# Antibody Fv variants against a lasso peptide chaperone

The target is a lasso peptide biosynthesis PqqD family chaperone from Streptomyces.

Target sequence: MKLSLARDVTLTPVDSGAVLLDGRRGRYYQLNASGSAILHKLLDGDTPAAAAASLSESAPVSEERVHQDVLALVRSLSEADLVEVTQ

Starting Fv, with heavy and light chains each numbered sequentially: VH: EVQLVQSGAEVKKPGSSVKVSCKASGYTSSRQFYSWVRQAPGQGLEWMGEIFGAFGFAYYAQKFQGRVTITADESTSTAYMELSSLRSEDTAVYYCARDFPSASNPSDYWGQGTLVTVSS VL: NFMLTQPHSVSESPGKTVTISCTRSSGSIGDNDVQWYQQRPGSAPTTVIYRNDYRPSGVPDRFSGSIDSSSNSASLTISGLKTEDEADYYCQSRDSDNIAAVFGGGTKLTVL

The predicted pose of the binder on its target:
């Protein structure tokens, strides 16, 4: 299971998180600090469960809630054609 | 082409459970995303829940939390929805849908629906 | 939780334009994407608009979607109305966490 950026999509860090630029559509998608942290874990090869476990260690939220946020982000980015999920 | 075929109609007694299957064929997406929507006679659409099959994690509408279980089997391209503790108000057509429209995916796909009748 | 409110029914003549509204009870309509579904009698729903204003492949360009933040609503507009457009139409969006989906109550479109 692997998440990757879609073709012609770039990820740029900013002070408050990150920006995803869709070069084909000329659109951008802004991530806050937590969304950026989630996306970086997934791009590094973490499963959603592993990313949730890691990120919940330093936050005052449950691992289950973080896992829900991770999956919702994956769905939202997939709907916007910014990422691909491969096996 | 791509088809979703659901299991056949069922007649159930109050208090029992039903498990509806939804088999996808001709589909190649690795996401394996399924959602379940029901429609009582003469009523609107009601979202029950969804599963991101590639990750094996499901979300449920709060109304159904504790009574519904959604699963997916990657090897057979089949999703399942099981609803327990059935009541007469659960009489409805149950639809599955696979995936969602995007630029890289031209459409979602819907099953034909499964009528579940709950009567004493 | 939140609700999406649609008119129960609308009607219009062939060739004309109809607009179906979808008003969000809490939270901003613009914060969570809106989908629109068409359901003909005896059939499963099909998507006609996703992510507020995109059309899936095969949906005619006479179907369009829009968002109005001032009224906290989304709209489905069908121009050049045809008798085959007679159907029930549902809007759908997600909660503020972008997890749980909610459908509007549905609108019966009659073409007379």
């Amino acid at each position: 299971m692997k998440l990757s950026l879609a073709r012609d999509v770039t990820l740029t860090p900013v002070d408050s998180g990150a920006v995803l630029l869709d070069g084909r559509r000329g659109r951008y998608y802004q991530l806050n600090a937590s969304g950026s942290a989630i996306l970086h874990k997934l791009l590094d090869g973490d499963t959603p469960a592993a990313a949730a476990a890691s990120l919940s260690e330093s936050a005052p939220v449950s691992e289950e809630r973080v896992h829900q946020d991770v999956l919702a982000l994956v769905r939202s980015l997939s709907e916007a054609d910014l990422v691909e999920v491969t096996q | 082409e791509v088809q979703l075929v659901q299991s056949g109609a069922e007649v159930k007694k109050p208090g029992s459970s039903v498990k509806v299957s939804c088999k996808a064929s001709g589909y190649t997406s690795s996401r394996q995303f399924y959602s379940w929507v029901r429609q009582a006679p003469g009523q609107g659409l009601e979202w029950m829940g969804e599963i991101f099959g590639a990750f094996g994690f499901a979300y449920y509408a709060q109304k159904f939390q504790g009574r519904v279980t959604i699963t997916a089997d990657e090897s057979t391209s089949t999703a399942y929805m099981e609803l327990s503790s059935l009541r007469s108000e659960d009489t409805a057509v149950y639809y599955c849908a696979r995936d969602f429209p995007s630029a890289s995916n031209p459409s979602d796909y819907w099953g034909q629906g499964t009528l579940v009748t709950v009567s004493s | 939780n939140f609700m999406l409110t649609q008119p129960h029914s609308v009607s219009e003549s062939p060739g004309k334009t109809v607009t179906i509204s979808c008003t969000r009870s809490s939270g901003s309509i613009g914060d969570n994407d809106v989908q629109w579904y068409q359901q003909r009698p005896g059939s499963a729903p099909t998507t006609v608009i996703y992510r507020n204003d995109y059309r899936p492949s095969g949906v005619p360009d006479r179907f369009s979607g829009s968002i109005d933040s001032s009224s906290n609503s989304a709209s489905l507009t069908i121009s050049g109305l045809k008798t085959e457009d007679e159907a029930d139409y549902y809007c759908q969006s997600r909660d503020s966490d972008n997890i749980a989906a909610v459908f509007g109550g549905g609108t019966k479109l009659t073409v007379l």

None of these antibodies has been made or assayed, so all structures and binding effects are predictions.

1. What do heavy F100S and S102N do to the starting design? Predicted binding is reduced, and the start remains the parent. There, heavy Phe100 lies against target Ser78 and Glu79, while heavy Ser102 hydrogen-bonds to target Asp81. Serine would offer much less packing surface than the ring, but the variant cannot be placed reliably, so its contacts are unknown.

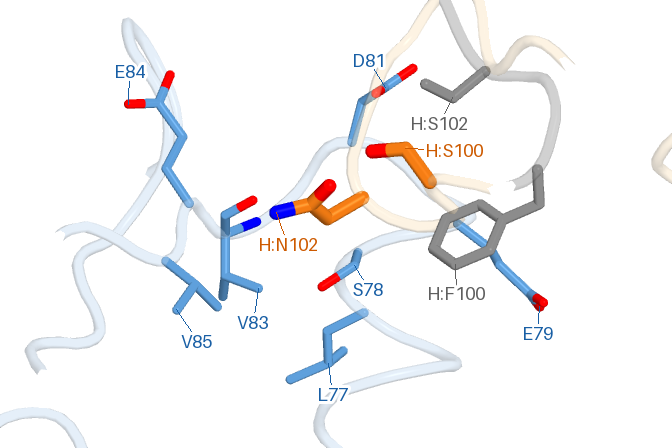
Heavy F100S and S102N are overlaid on the parent's pose near target Ser78, Glu79 and Asp81, with old side chains gray, new ones orange and target residues blue. Throughout, dashed lines are the polar contacts of just the one model drawn; a bond that most other predictions lack is treated as absent in the text.

2. How does the parent respond to heavy S30T and Y59R? The pair is expected to hurt and is dropped. Heavy Ser30 and Tyr59 hydrogen-bond to the target backbone at Val85 and Gln68, respectively, and the tyrosine also rests on Gln68 and Leu71. The new pose is uncertain, though an arginine near target Arg75 could bring repulsion.

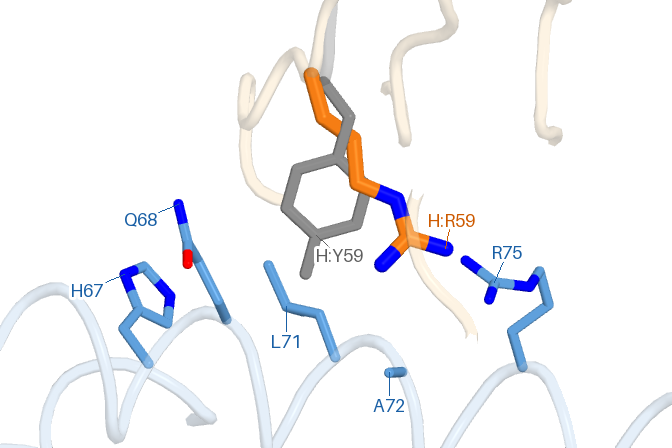
Heavy Y59R is overlaid on the parent's pose near target Gln68, Leu71 and Arg75.

3. What follows from heavy S104N with light R51D? Predicted affinity decreases, so the parent stays. Heavy Ser104 hydrogen-bonds to target Asp81, and light Arg51 touches target Ala80. Asparagine may be too long for the same bond, or aspartate may repel target Glu79, but there is no dependable model of this variant to check.

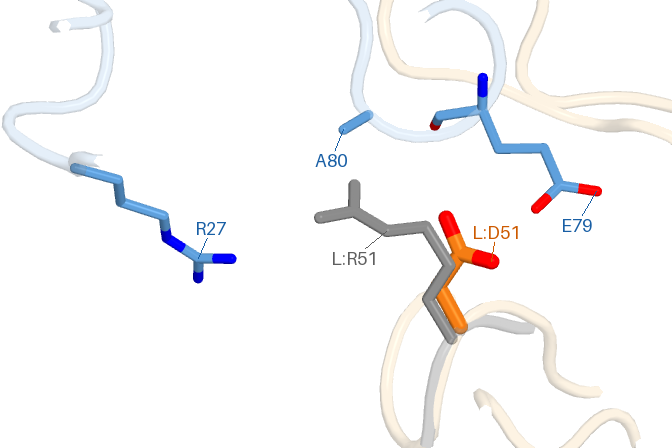
Light R51D is shown in the parent's pose with target Arg27, Glu79 and Ala80.

4. Do heavy F52W and S102Q help or hurt? They are predicted to be harmful, and neither is kept. In the parent, heavy Phe52 leans on target Arg75 and heavy Ser102 bonds to target Asp81. Both replacements are larger, making crowding plausible, although the new contacts are unresolved.

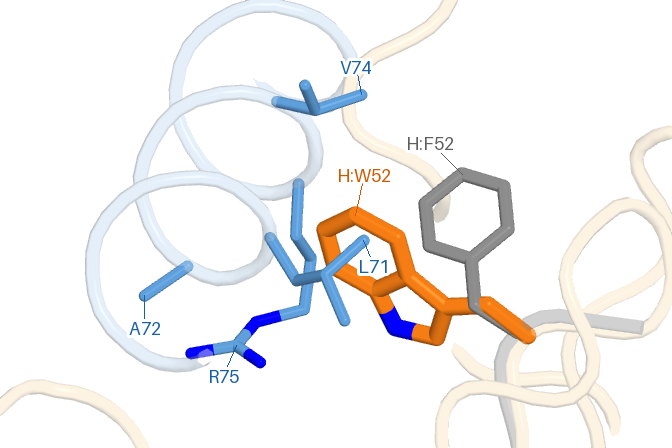
Heavy F52W is superimposed on the parent's pose beside target Leu71, Val74 and Arg75.

5. What is the effect of heavy E50R with light D97T? Predicted binding is reduced, leaving the parent in place. Heavy Glu50 forms a salt bridge with target Arg75, and light Asp97 forms one with target Arg65. No reliable pose emerges, but neither replacement has the negative charge those bridges need.

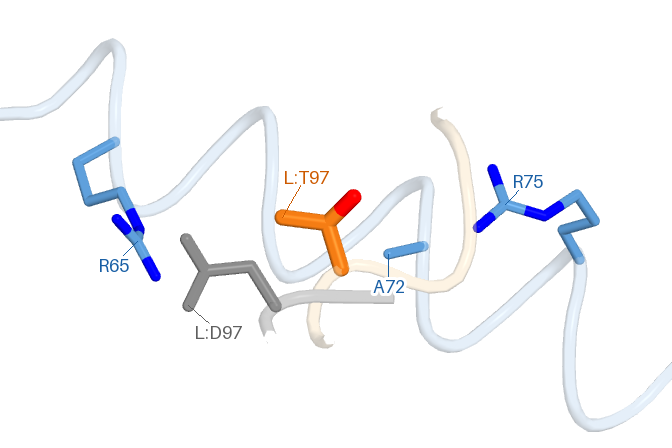
Light D97T is set in the parent's pose near target Arg65, Ala72 and Arg75.

6. How do heavy F57L and Y59Q fare? Predicted binding is greatly improved, and this variant becomes the parent. Heavy Leu57 keeps phenylalanine's contacts with target His67 and Leu71 and adds Pro48 and Val70. Heavy Gln59 still touches Leu71 but gives up tyrosine's packing and backbone bond with Gln68. Nearby, heavy Phe33 gains target Val74, heavy Phe52 moves from target Arg75 to Val85, and heavy Phe55 leaves target Leu71 and Val74. Less bulk may let the loop settle better on this largely nonpolar surface, though neither mutation can be credited alone.

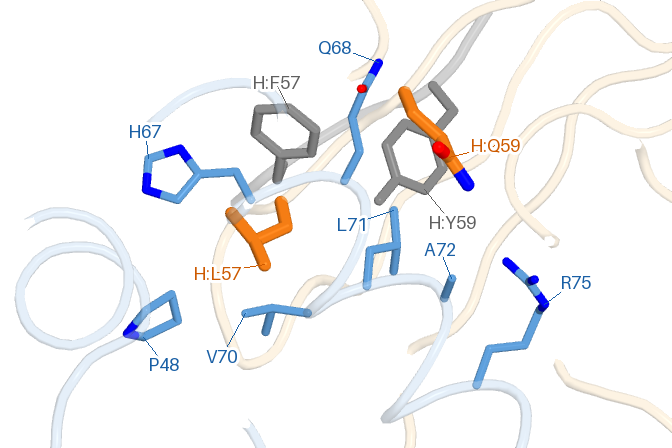
Heavy F57L and Y59Q appear with target Pro48, His67, Gln68, Val70 and Leu71.

7. What happens with heavy E50A and F100W? Predicted affinity decreases sharply, and both are discarded. Alanine cannot reproduce the salt bridge from heavy Glu50 to target Arg75, and tryptophan may not fit where heavy Phe100 meets target Ser78 and Glu79. The variant's placement is too uncertain to confirm either explanation.

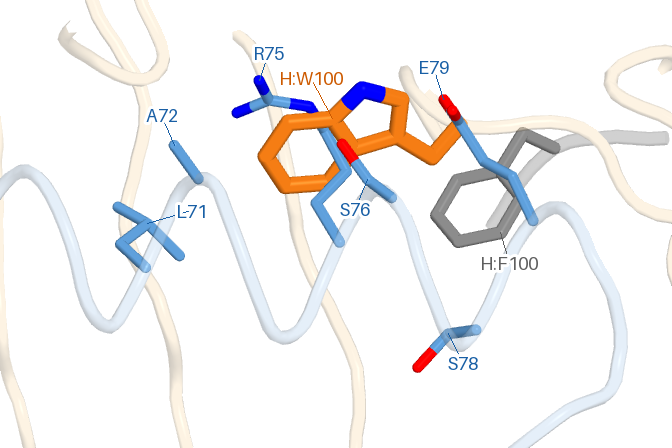
Heavy F100W is overlaid on the parent's pose near target Arg75, Ser78 and Glu79.

8. How does heavy Q59S with light R94G compare with the parent? It is expected to hurt and is not kept. Heavy Ser59 only grazes target Leu71, where glutamine packs. Light Gly94 removes a like charge beside target Arg75, but also the packing against it. Light Asn98 loses its hydrogen bonds to target Arg75 and Ser76, and light Tyr54 leaves target Arg27. These losses seem to outweigh the charge relief and a new contact between light Ile99 and target Ala72.

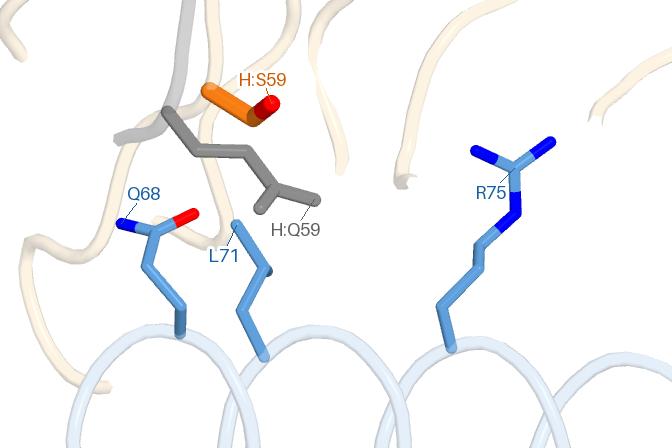
Heavy Q59S is drawn with target Gln68, Leu71 and Arg75.

9. What comes of heavy E50Y and F100K? They are predicted to be very harmful, so the parent stands. Tyrosine removes the acidic partner of target Arg75, while lysine puts a flexible, positive chain in place of the ring against target Ser78 and Glu79. Without a trustworthy pose, poorer charge matching is only a possible cause.

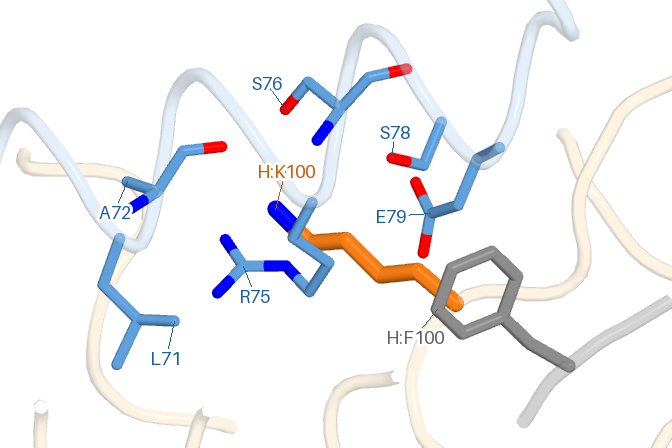
Heavy F100K is shown in the parent's pose beside target Arg75, Ser78 and Glu79.

10. What do heavy Q59N and light Y54F change? Predicted affinity increases, and this variant becomes the parent. Heavy Asn59 retains target Leu71, adds packing against Gln68 and hydrogen-bonds to the Gln68 backbone. Light Phe54 lies against target Arg27, as the tyrosine does. The shorter amide appears better positioned than glutamine, although the two mutations are not tried separately.

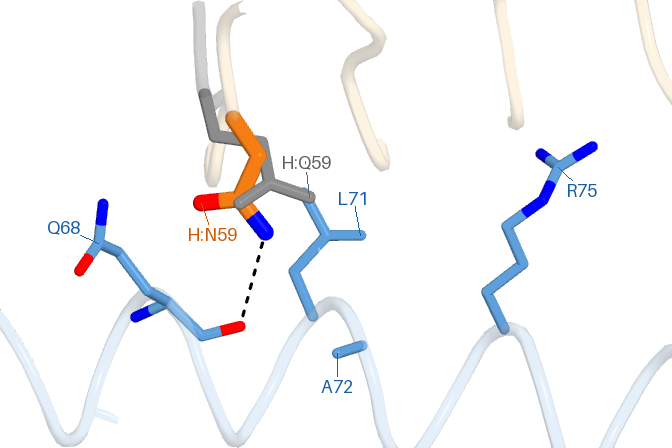
Heavy Q59N appears beside target Gln68, Leu71 and Ala72.

11. Where do heavy R31Y and S102H lead? Predicted binding is greatly reduced, and the pair is dropped. Heavy Tyr31 trades arginine's salt bridge with target Asp81 for packing against Ser78 and Val85 and a bond to the Val83 backbone. Heavy His102 still bonds to Asp81 and also packs against it, but heavy Ser104 loses its backbone bond there. Heavy Phe33 and Phe100 lose target Ser78 and Arg75, respectively. The new contacts apparently cannot offset a disturbed network around Asp81.

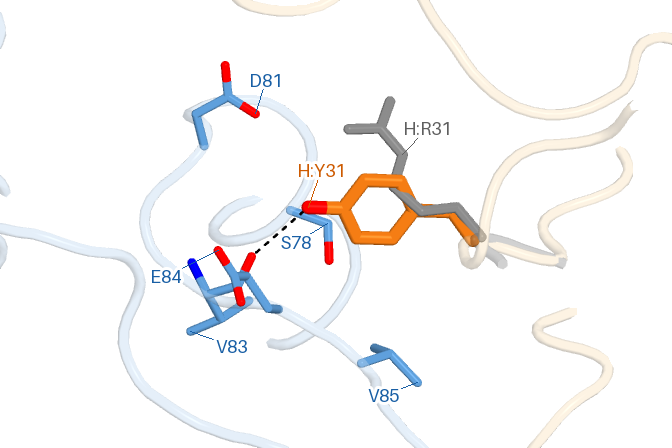
Heavy R31Y is drawn with target Ser78, Asp81, Val83 and Val85.

12. How do heavy L57F and F100V affect the parent? They are expected to hurt badly, and neither is carried forward. Heavy Phe57 touches the same target residues as leucine. Heavy Val100 keeps target Glu79 but loses Arg75 and Ser78, and heavy Phe33 also loses Ser78. Despite some new packing elsewhere, this suggests that valine is too short, though Phe57 may share the cost.

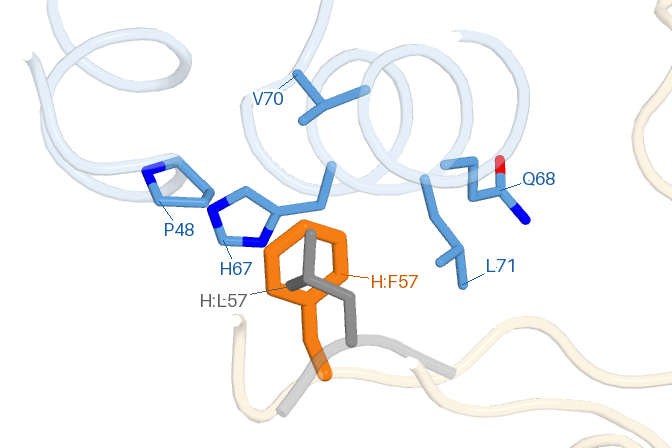
Heavy L57F is shown among target Pro48, His67, Val70 and Leu71.

13. What results from heavy F55P with light R51K? Predicted affinity decreases, so the parent is retained. Heavy Pro55 loses the ring's contacts with target Pro48 and Val70. Light Lys51 loses target Ala80 yet keeps a positive charge near target Arg27. Heavy Phe52 picks up target Met1 and Pro48, but heavy Ala54 leaves Met1 and light Phe54 leaves Arg27. Thinner packing is a likely explanation.

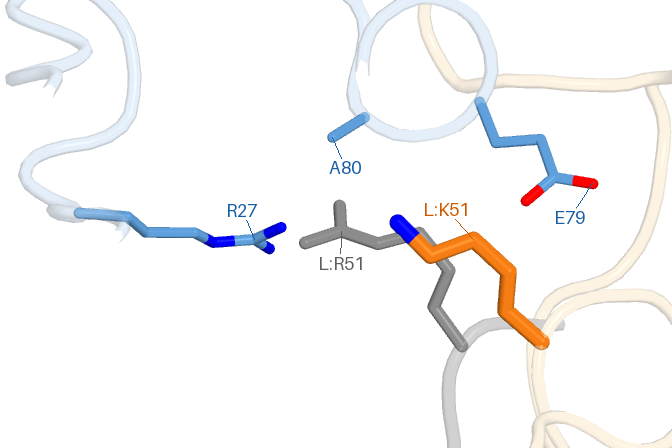
Light R51K appears with target Arg27, Glu79 and Ala80.

14. What if heavy L57F is paired with F100N? Predicted binding is strongly reduced, and the variant is set aside. Heavy Phe57 keeps leucine's contacts and adds target Ala49 and Ala52, while heavy Asn100 has no lasting contact with the target. Heavy Phe33, heavy Ala54 and light Arg51 also lose packing. Gains elsewhere seemingly cannot replace the ring against target Arg75, Ser78 and Glu79.

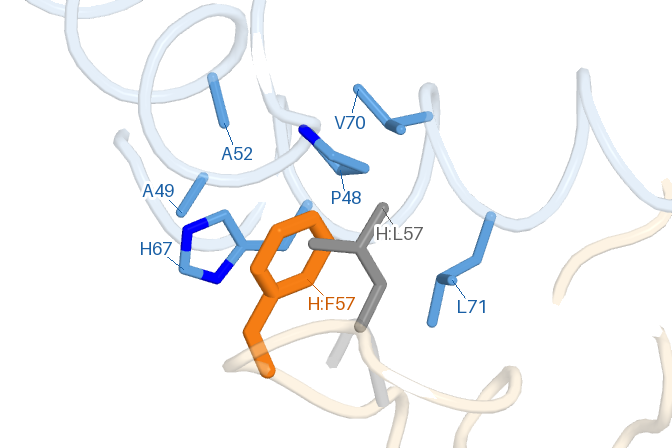
Heavy L57F is shown near target Pro48, Ala49, Ala52 and Leu71, with the parent overlaid on the new pose.

15. Do heavy D99E and F100L alter binding? They are predicted to be harmful and are not adopted. Heavy Asp99 has no stable target contact, whereas the longer Glu99 brings its negative charge close to target Glu79. Heavy Leu100 touches Glu79 but misses Arg75 and Ser78. Repulsion and lost packing may both contribute.

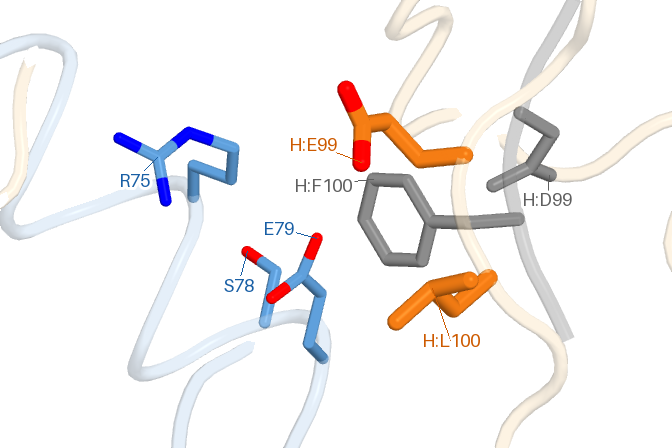
Heavy D99E and F100L are drawn beside target Arg75, Ser78 and Glu79.

16. How does a variant with heavy A54I and F100H perform? Predicted affinity decreases steeply, and the parent is kept. Heavy Ile54 adds target Val85 to alanine's contact with Met1, but heavy His100 makes no steady contact where phenylalanine packs. Heavy Phe33 loses target Val74 and Ser78, and heavy Asn59 loses its bond to the target Gln68 backbone. A smaller, more polar ring may suit position 100 poorly, or isoleucine may shift the fit.

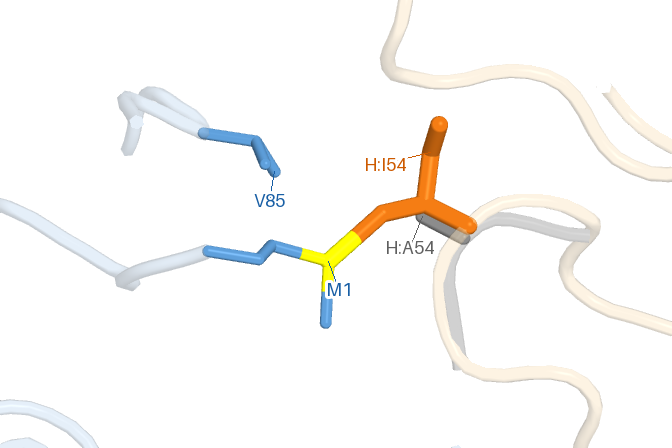
Heavy A54I appears with target Met1 and Val85.

The best design overall is variant 10, with predicted binding greatly improved over the start, from which it differs by heavy F57L, heavy Y59N and light Y54F.

Its sequence: VH: EVQLVQSGAEVKKPGSSVKVSCKASGYTSSRQFYSWVRQAPGQGLEWMGEIFGAFGLANYAQKFQGRVTITADESTSTAYMELSSLRSEDTAVYYCARDFPSASNPSDYWGQGTLVTVSS VL: NFMLTQPHSVSESPGKTVTISCTRSSGSIGDNDVQWYQQRPGSAPTTVIYRNDFRPSGVPDRFSGSIDSSSNSASLTISGLKTEDEADYYCQSRDSDNIAAVFGGGTKLTVL

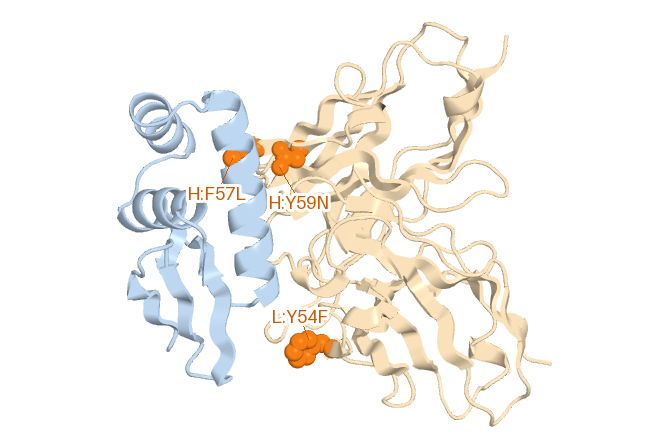
The final complex shows the target in pale blue and the Fv in pale orange, with side chains that differ from the start as orange spheres.

The predictions favor nonpolar side chains over target Pro48, Val70, Leu71 and Val74, supplied by heavy Phe33, Phe52, Phe55 and Leu57. Beside them, the short amide of heavy Asn59 reaches the target Gln68 backbone. They also favor phenylalanine at heavy 100, against target Arg75, Ser78 and Glu79, and accept a ring without a hydroxyl at light 54, against target Arg27.

The preferred polar contacts pair acids at heavy 50 and light 97 with target Arg75 and Arg65, respectively. Target Asp81 is held by heavy Arg31 and the small hydroxyl side chains of heavy Ser102 and Ser104.

The predictions argue against removing those salt bridges, enlarging those serines, replacing heavy Phe100 or bringing an acid toward target Glu79. Light Arg51 and Arg94 appear worth keeping for their packing, despite nearby like charges. Because every variant carries two mutations, each preference at a single position remains an inference.